The target is large ribosomal subunit protein uL24 from Thermococcus kodakarensis. Its binding site spans helices, strands and loops, and mixes exposed hydrophobic side chains with many basic ones.

Target sequence: MKLDMKQPRKQRKFLYNAPLHLRGKIMSAPLSKELREKYGVRNLPIRVGDKVKVMRGDFKGVEGKVVEVDLRRYRIHVEGVTHKKTDGTEVFYPLHPSNVMIVELNLEDEKREKIIERRAA

Starting design, an 80-residue minibinder: DLKKEVDEFEKLIIELDRLVKKHGLKGLKEIIRMLKIALKEYKEAAKDEDESEEIRELTKDQLKIKKEAIREVIEEIKSQ

In silico complex, binder last:
């Protein structure tokens, strides 16, 4: 994309979009070998409904579906990845995208599949 | 080497943070905070000498992708 420094609205649009671009990269997780071979991409931003496998930490090896993505705190919640508080309440154990691998994609959003195809081309 | 990739990632975050402050780019302040959290997680991953080579390579790939994205934004800021 060519930036025209003499047009402030175009410069503001670039700066406005940079956080979204970076946020997507920050919240990305690697794909399993099977998914990398099938789709031709190595990483994707995590979405609710994706199935992930924990790569490290107390829950290493556990698989589950993502039920929440918290962009502001760099954390996700995964089914079955929980702990009990001292009052007995069961709460999600926060995971970080750097510590998980995507093993199944949620493709209910048709736009996601198109995005994947464009990156693979 | 994973530690080398993490060190380079840290250097890029420091430079981006400096440019964000210098140019008053408030829209990237939250991004810097998120990057620092990610850096902490990658530093912890780099300390795990028993981690499998497969997981280590996946982690290096992630770092390379994030580093390149940061470089792109840095270059855009500097091209003003």
């Amino acid at each position: 994309m060519k930036l025209d420094m003499k047009q402030p609205r175009k410069q503001r649009k670039f700066l406005y979009n940079a956080p979204l671009h970076l946020r997507g990269k920050i919240m990305s997780a690697p794909l399993s070998k099977e998914l990398r071979e099938k789709y031709g991409v190595r990483n994707l931003p995590i979405r609710v409904g994706d199935k992930v496998k924990v790569m490290r930490g107390d829950f290493k090896g556990v698989e589950g579906k993502v039920v929440e993505v918290d962009l502001r705190r760099y954390r996700i919640h995964v089914e079955g990845v929980t702990h009990k508080k001292t009052d007995g309440t069961e709460v999600f154990y926060p995971l970080h995208p750097s510590n998980v691998m995507i093993v199944e994609l949620n493709l209910e959003d048709e736009k996601r599949e198109k995005i994947i195809e464009r990156r693979a081309a | 080497d994973l530690k080398k990739e993490v060190d380079e990632f840290e250097k890029l975050i420091i430079e981006l943070d400096r440019l964000v402050k210098k140019h008053g780019l408030k829209g990237l302040k939250e991004i810097i905070r998120m990057l620092k959290i990610a850096l902490k997680e990658y530093k912890e991953a780099a300390k795990d000498e028993d981690e499998s080579e497969e997981i280590r390579e996946l982690t290096k790939d992630q770092l390379k992708i994030k580093k390149e994205a940061i470089r792109e934004v840095i270059e855009e800021i500097k091209s003003q």

The binder's second helix runs past target Pro19, Ile26, Tyr74 and His96, while its third crosses target Met55, Pro30, Asn43 and Lys25. Each candidate carries mutations in the binder and is compared with the template, the best design up to that point. All structures and outcomes here are computed predictions, not experimental findings.

The first candidate combines Glu30Ala, Ile31Leu and Gln80Met. In helix 2, Glu30 forms a salt bridge with target Arg72 and Ile31 rests on target Pro19, Leu22, Arg23 and Ile26; terminal Gln80 grazes target Gln11. Assuming the binder acquires these mutations, the complex is predicted to be about as stable as before, so the template stays. Ala30 loses the bridge and Leu31 keeps only target Pro19 and Arg23, but Met80 meets target Gln11 and Phe14, which may compensate.

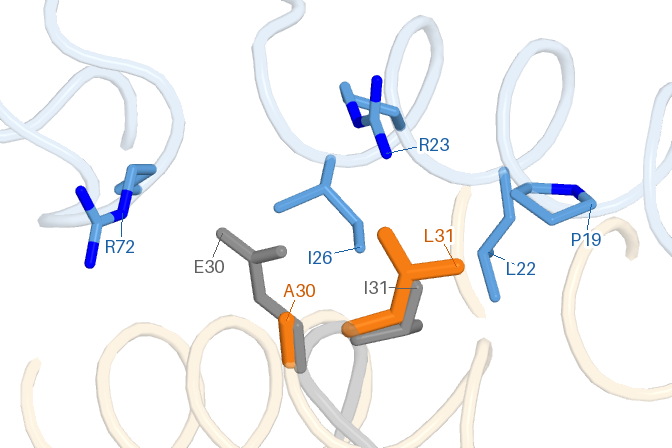
Ile31Leu and Glu30Ala by target Pro19, Arg23 and Arg72, with old side chains gray, new ones orange and target residues blue. These views use one predicted model apiece and draw its polar contacts as dashes; the text goes by what most predictions agree on, which may be fewer bonds.

Leu16Tyr, Leu28Phe and Glu30Trp introduce three aromatics. Leu16 in helix 1 brushes target Leu22, Leu28 in helix 2 covers target Ala18 and Pro19, and Glu30 pairs with target Arg72. If you make these mutations, predicted binding stays put, as does the template. Tyr16 reaches target Leu22, Phe28 meets target Leu15, Tyr16 and Pro19, and Trp30 lies against target Arg23, Leu71 and Arg72. The added packing may only offset the lost salt bridge.

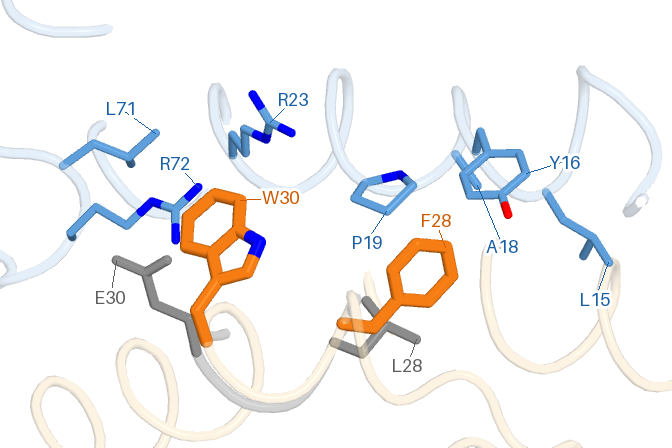
Leu28Phe and Glu30Trp by target Leu15, Pro19, Arg23 and Arg72.

Gln62Asn shortens a helix 3 residue that touches target Pro30 and hydrogen-bonds to the backbone of target Ser28. With it introduced, predicted affinity rises, and this candidate becomes the template. Asn62 keeps the proline contact and bonds to both Ser28 and Asn43 of the target, while binder Asp61 also bonds to that Asn43. In this setting, one less methylene probably positions the amide better among its polar partners.

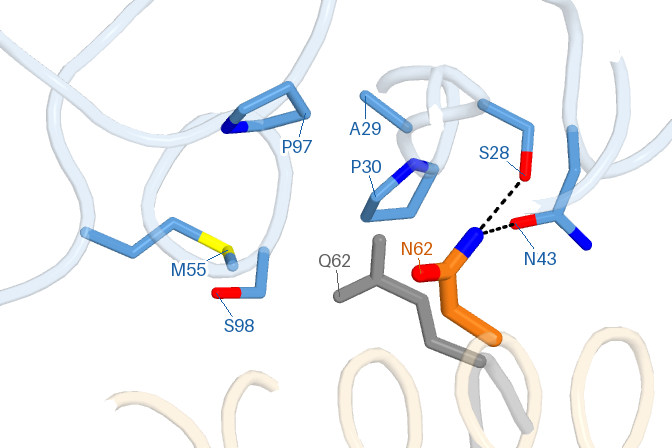
Gln62Asn by target Ser28, Pro30 and Asn43.

Ile65Asp places an acid one turn further along helix 3, where isoleucine leans on target Lys25 and Asn43. The variant is predicted to be affinity-enhancing and is carried forward. Asp65 hydrogen-bonds to target Asn43, and binder Asp61 gains a salt bridge with target Arg36. A carboxylate likely suits this polar, basic patch better than a hydrocarbon does.

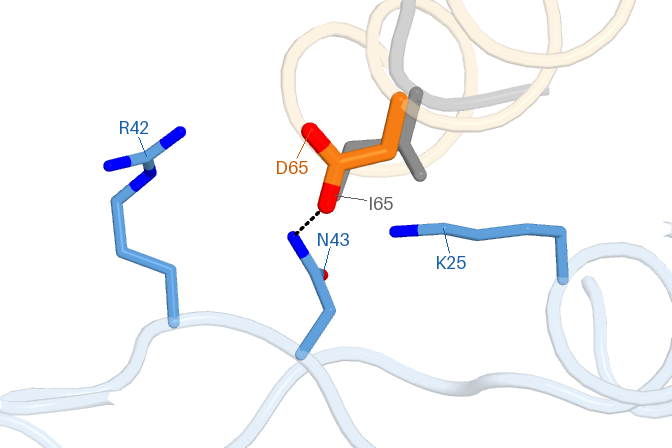
Ile65Asp by target Lys25, Arg42 and Asn43.

Asn62Gln restores the longer amide where asparagine now bonds to target Ser28 and Asn43 and touches target Ala29 and Pro30. Assuming the binder acquires it, the modelled complex is less stable, so Asn62 stays. Gln62 keeps target Pro30 and bonds to the target's Ser28 backbone but misses its Asn43. The bridge from binder Asp61 to target Arg36 also goes, suggesting that the extra length unsettles this polar network.

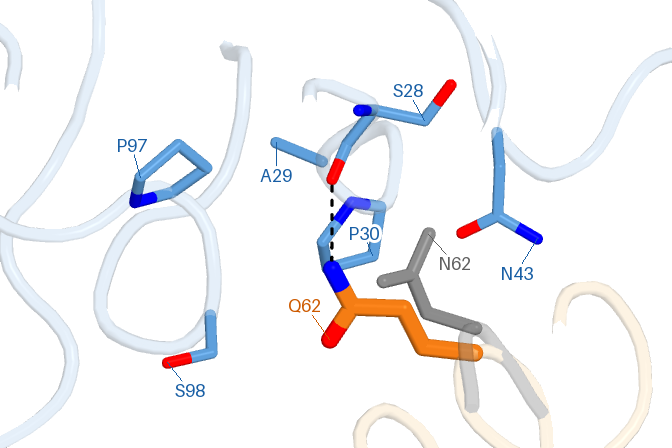
Asn62Gln by target Ser28, Ala29, Pro30 and Asn43.

Met34Gln puts a polar group in helix 2, where methionine lies against target Arg23, Ile26 and Leu71. If you make this mutation, computed binding is about the same, and the template is retained. Gln34 bonds to the backbone of target Leu71 and touches target Arg72, apparently an even trade of hydrophobic contact for a hydrogen bond.

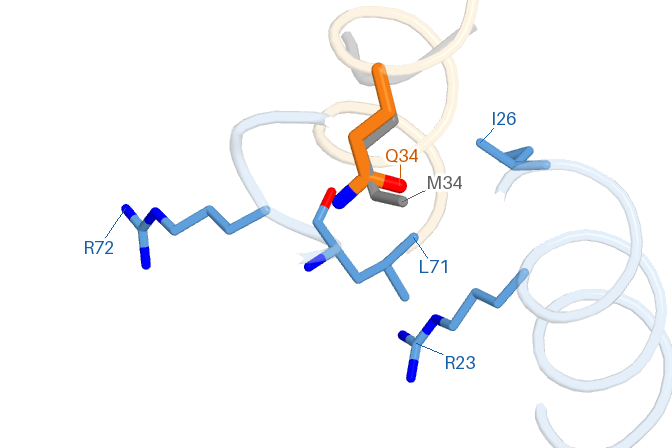
Met34Gln by target Arg23, Ile26, Leu71 and Arg72.

Leu25Ile, Asn62Tyr and Glu76Phe come together. Loop residue Leu25 has no steady partner, Asn62 bonds to target Ser28 and Asn43, and Glu76 in helix 3 touches target Phe14. With these introduced, predicted affinity falls sharply, and the candidate is dropped. Ile25 meets target Leu15, Phe76 stays on target Phe14, and Tyr62 bonds to the target backbone at Lys25, Ser28 and Ala29. Binder Glu30 and Arg33 lose their links to target Arg72. The bulky ring at 62 may displace the binder, though its effect is not isolated.

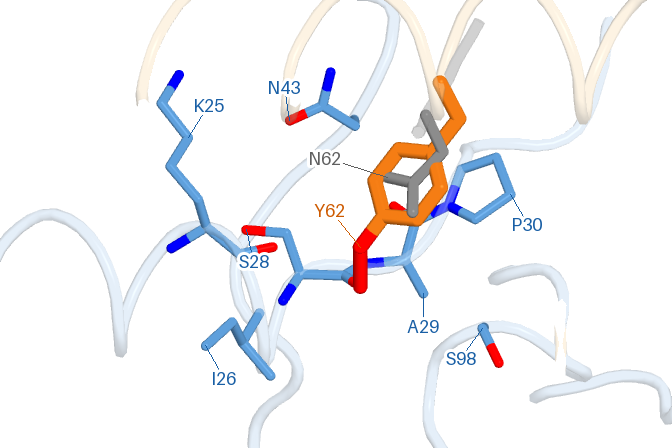
Asn62Tyr by target Lys25, Ser28, Ala29 and Asn43.

Gly27Ile, Met34Gln and Glu41Ile all fall in helix 2. Gly27 skims target Pro19, Met34 contacts target Arg23, Ile26 and Leu71, and Glu41 touches target Tyr74 and bonds to target His96 and Asn99. This variant is predicted to enhance affinity and becomes the template. Ile27 covers target Leu15 and Pro19, Gln34 moves to target Tyr74, and Ile41 sits on target His96 and Ser98. Since Met34Gln alone is neutral, nonpolar packing by one or both isoleucines is the likelier cause, but the three may act together.

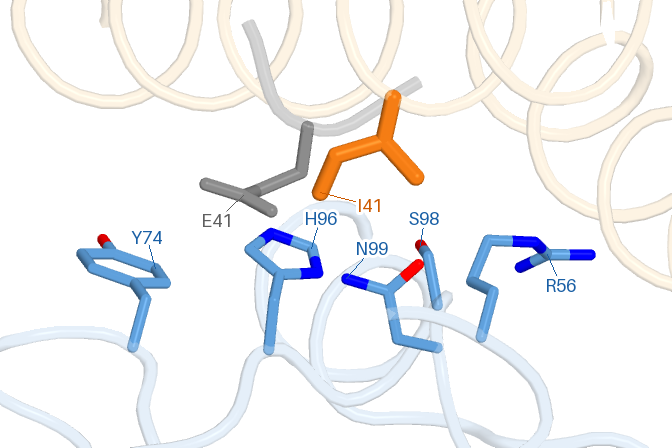
Glu41Ile by target Tyr74, His96, Ser98 and Asn99.

Ile37Val trims a helix 2 residue that only grazes target Arg75 and His96. Assuming the binder acquires it, the complex is expected to be as stable as before, and the template stands. Val37 makes the same glancing contacts, so the missing carbon probably contributes little.

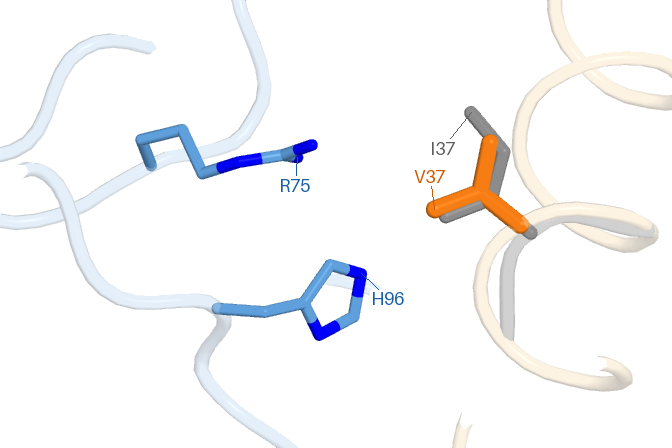
Ile37Val by target Arg75 and His96.

Ala69Leu enlarges a helix 3 residue facing target His21 and Lys25. If you make this mutation, predicted binding stays level, and alanine is kept. Leu69 adds target Leu22, but binder Val73 loses that same contact and binder Glu72 loses its bond to target His21. Contact seems to be redistributed without a net gain.

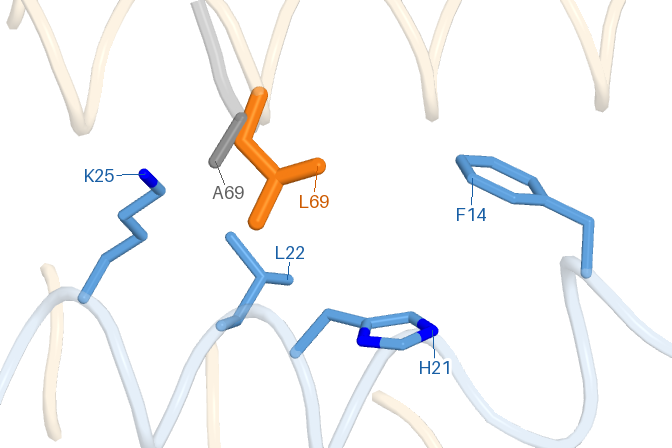
Ala69Leu by target His21, Leu22 and Lys25.

Ile55Ser puts a small polar residue early in helix 3, where isoleucine touches target Met55. With it introduced, modelled affinity holds steady, leaving the template unchanged. Ser55 still meets the methionine, and binder Leu58 joins it there, perhaps making up for the lost bulk.

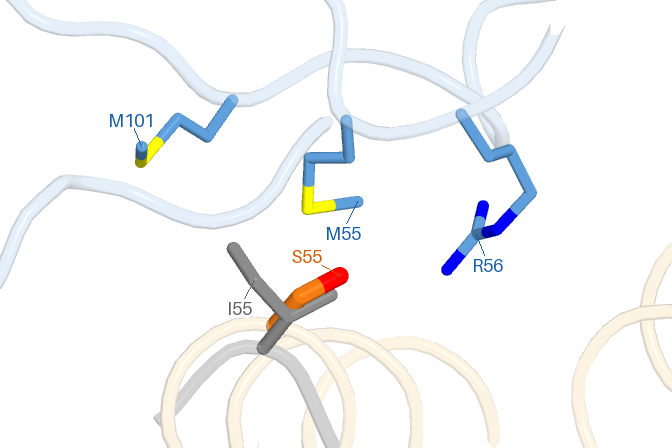
Ile55Ser by target Met55, Arg56 and Met101.

The next candidate carries His23Trp, Ile27Val and Leu35Met. His23 in helix 1 touches target Met1, Ile27 covers target Leu15 and Pro19, and Leu35 in helix 2 meets target Ile26. The variant is predicted to preserve affinity and is not adopted. Trp23 has no steady partner, Val27 keeps both contacts, and Met35 spans target Leu22 and Ile26. The two conservative swaps probably leave the hydrophobic face intact.

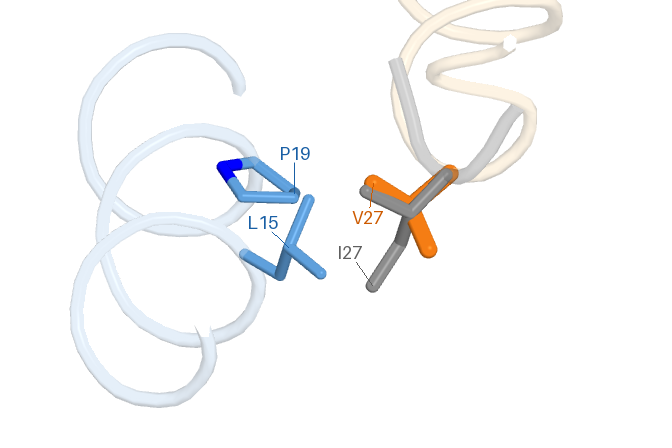
Ile27Val by target Leu15 and Pro19.

Lys22Tyr alters a helix 1 residue with no lasting target contact. Assuming the binder acquires it, computed stability of the complex is about the same, and the template remains. Tyr22 finds no regular partner either, which likely explains the indifference.

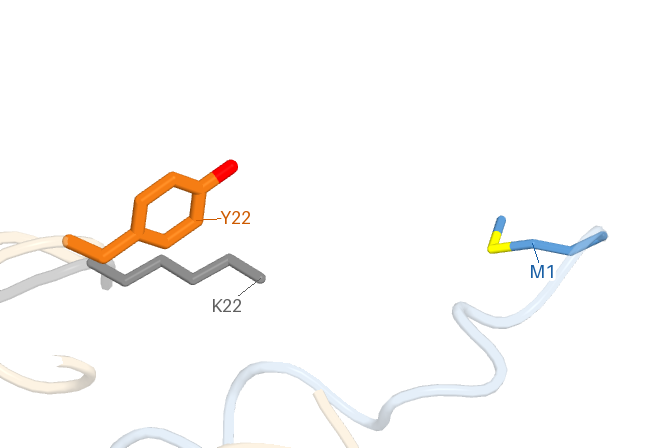
Lys22Tyr with target Met1.

Gln34Glu, Tyr42Phe and Ile55Ser change residues that touch target Tyr74, Ser98 and Met55 respectively, with Tyr42 in helix 2 also hydrogen-bonding to the serine. If you make all three, predicted binding stays put, and none is kept. Glu34 and Phe42 retain their packing, the hydroxyl's bond disappears, and Ser55 only brushes target Met55 and Arg56. A new bond from binder Glu30 to target Tyr74 may balance the losses.

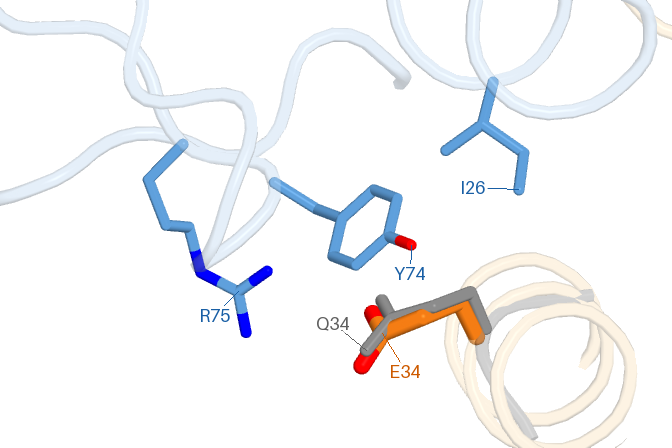
Gln34Glu by target Ile26, Tyr74 and Arg75.

Ile27Phe, Leu58Trp and Asp65His each install a ring. Ile27 rests on target Leu15 and Pro19, Leu58 in helix 3 on target Pro30, Arg36 and Met101, and Asp65 now forms a salt bridge with target Lys25. With these introduced, predicted affinity falls slightly, so the template holds. Phe27 keeps the same partners, and Trp58 spreads onto target Met55, Arg56, Asn99 and Val100. His65 touches target Lys25 and Asn43 without the bridge. Lost charge pairing, or reduced packing by binder Ile31 and Ile41, could outweigh the added surface.

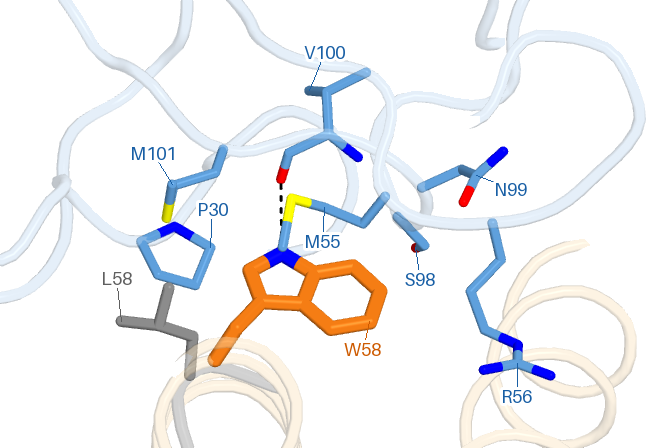
Leu58Trp by target Pro30, Met55, Val100 and Met101.

Asn62Gln returns on the current template, where asparagine touches target Pro30 and bonds to target Asn43 but no longer to target Ser28. Here the variant is predicted to be affinity-preserving, and Asn62 stays. Gln62 keeps the proline and bonds instead to the backbone of target Ser98. Asparagine's advantage thus seems to depend on the surrounding interface, which now offers glutamine an alternative partner.

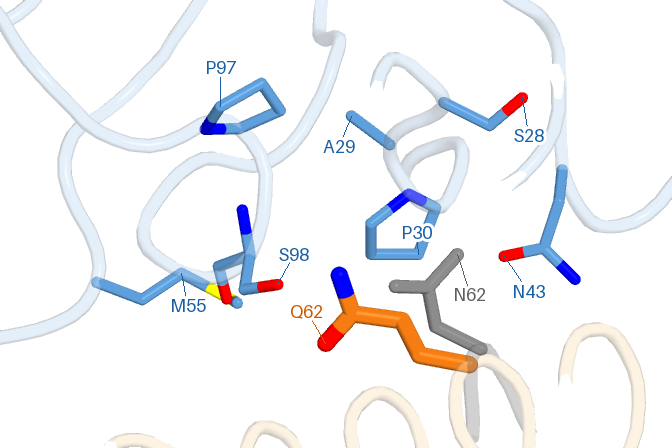
Asn62Gln by target Pro30, Asn43 and Ser98.

Leu58Phe, Ser79Tyr and Gln80Arg alter helix 3 and the tail. Leu58 contacts target Pro30, Arg36 and Met101, Ser79 has no steady partner, and Gln80 touches target Leu3 and Lys10. Assuming the binder acquires these, the modelled complex is slightly less stable, and they are set aside. Phe58 trades target Arg36 for the target's Met55 and Ser98 through Val100, while Tyr79 and Arg80 make backbone bonds to target Leu3 and Met5. Binder Thr59 loses its bond to target Arg56, possibly through crowding by the adjacent ring, although the tail mutations could also be responsible.

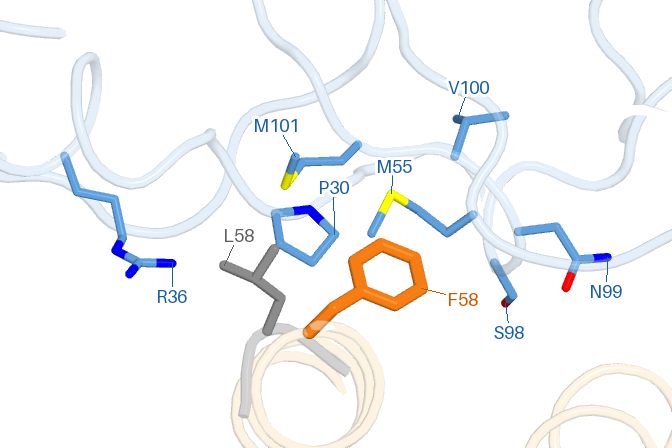
Leu58Phe by target Pro30, Arg36, Met55 and Met101.

Leu28Phe, now on its own, enlarges the residue over target Ala18 and Pro19. If you make this mutation, expected binding is about unchanged, and leucine is retained. Phe28 keeps both contacts and adds target Leu22, while binder Tyr42 loses target Ser98. The patch appears to accept a ring without rewarding it.

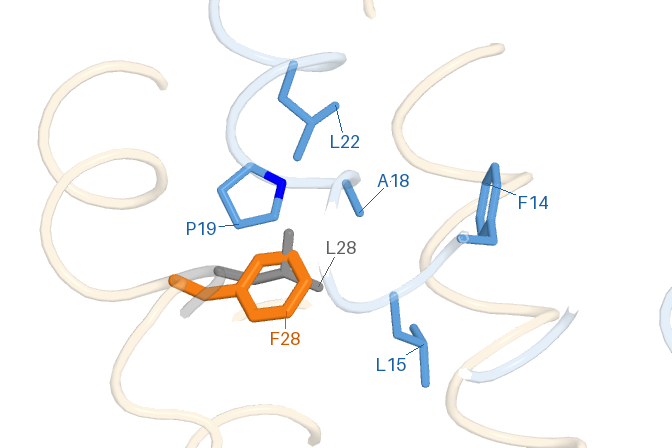
Leu28Phe by target Ala18, Pro19 and Leu22.

His23Trp, also alone, replaces the histidine lying against target Met1. With it introduced, predicted affinity holds steady, and the template is kept. Trp23 bonds to target Gln11 through its own backbone, which suggests that the side chain matters little at this edge.

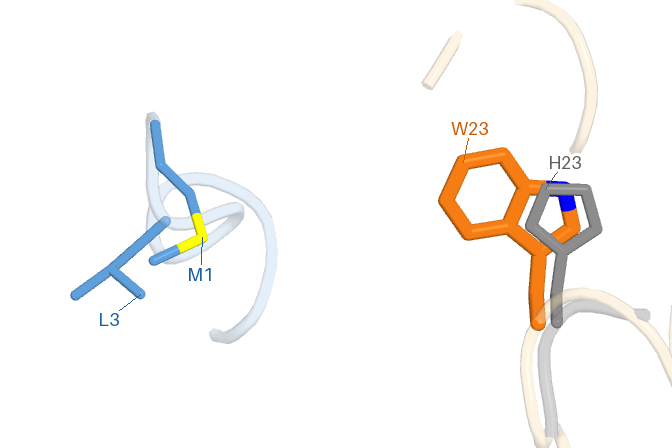
His23Trp with target Met1 and Leu3.

The best design overall is the eighth candidate, which carries Gly27Ile, Met34Gln, Glu41Ile, Gln62Asn and Ile65Asp. It is predicted to bind far better than the starting design, and its interface is modelled with confidence.

Final sequence: DLKKEVDEFEKLIIELDRLVKKHGLKILKEIIRQLKIALKIYKEAAKDEDESEEIRELTKDNLKDKKEAIREVIEEIKSQ

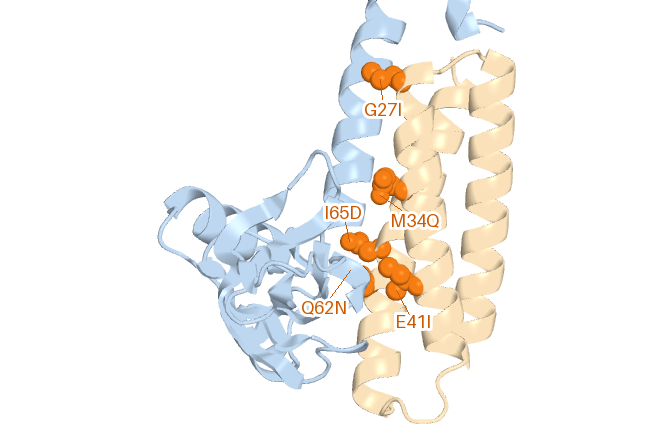
The final complex, with the target pale blue, the binder pale orange and side chains that differ from the start as orange spheres.

The predictions favor a largely hydrophobic helix 2. Binder Ile27, Leu28, Ile31 and Leu35 cover the target patch formed by Leu15, Pro19, Leu22 and Ile26, while binder Ile41 and Tyr42 cover target His96 and Ser98. The isoleucines at 27 and 41 are supported only as a set with Gln34. Other nonpolar side chains are tolerated at several of these positions but bring no further predicted gain.

On helix 3, the predictions favor short polar residues facing target Lys25, Ser28, Arg36 and Asn43. That means an amide at binder position 62, where asparagine matches or beats glutamine, and aspartate at 65, alongside the existing Asp61. Binder Glu51 and Thr59 hold target Arg56, though neither is tested by mutation. Binder positions 22, 23, 37, 55 and 69 are indifferent to the substitutions tried.

The predictions argue against aromatic bulk at binder positions 62 and 58, which accompanies a large loss at the first and slight losses at the second, always in combination with other mutations. Across this site, they favor matching a side chain's length and polarity to the local surface over simply adding contacts.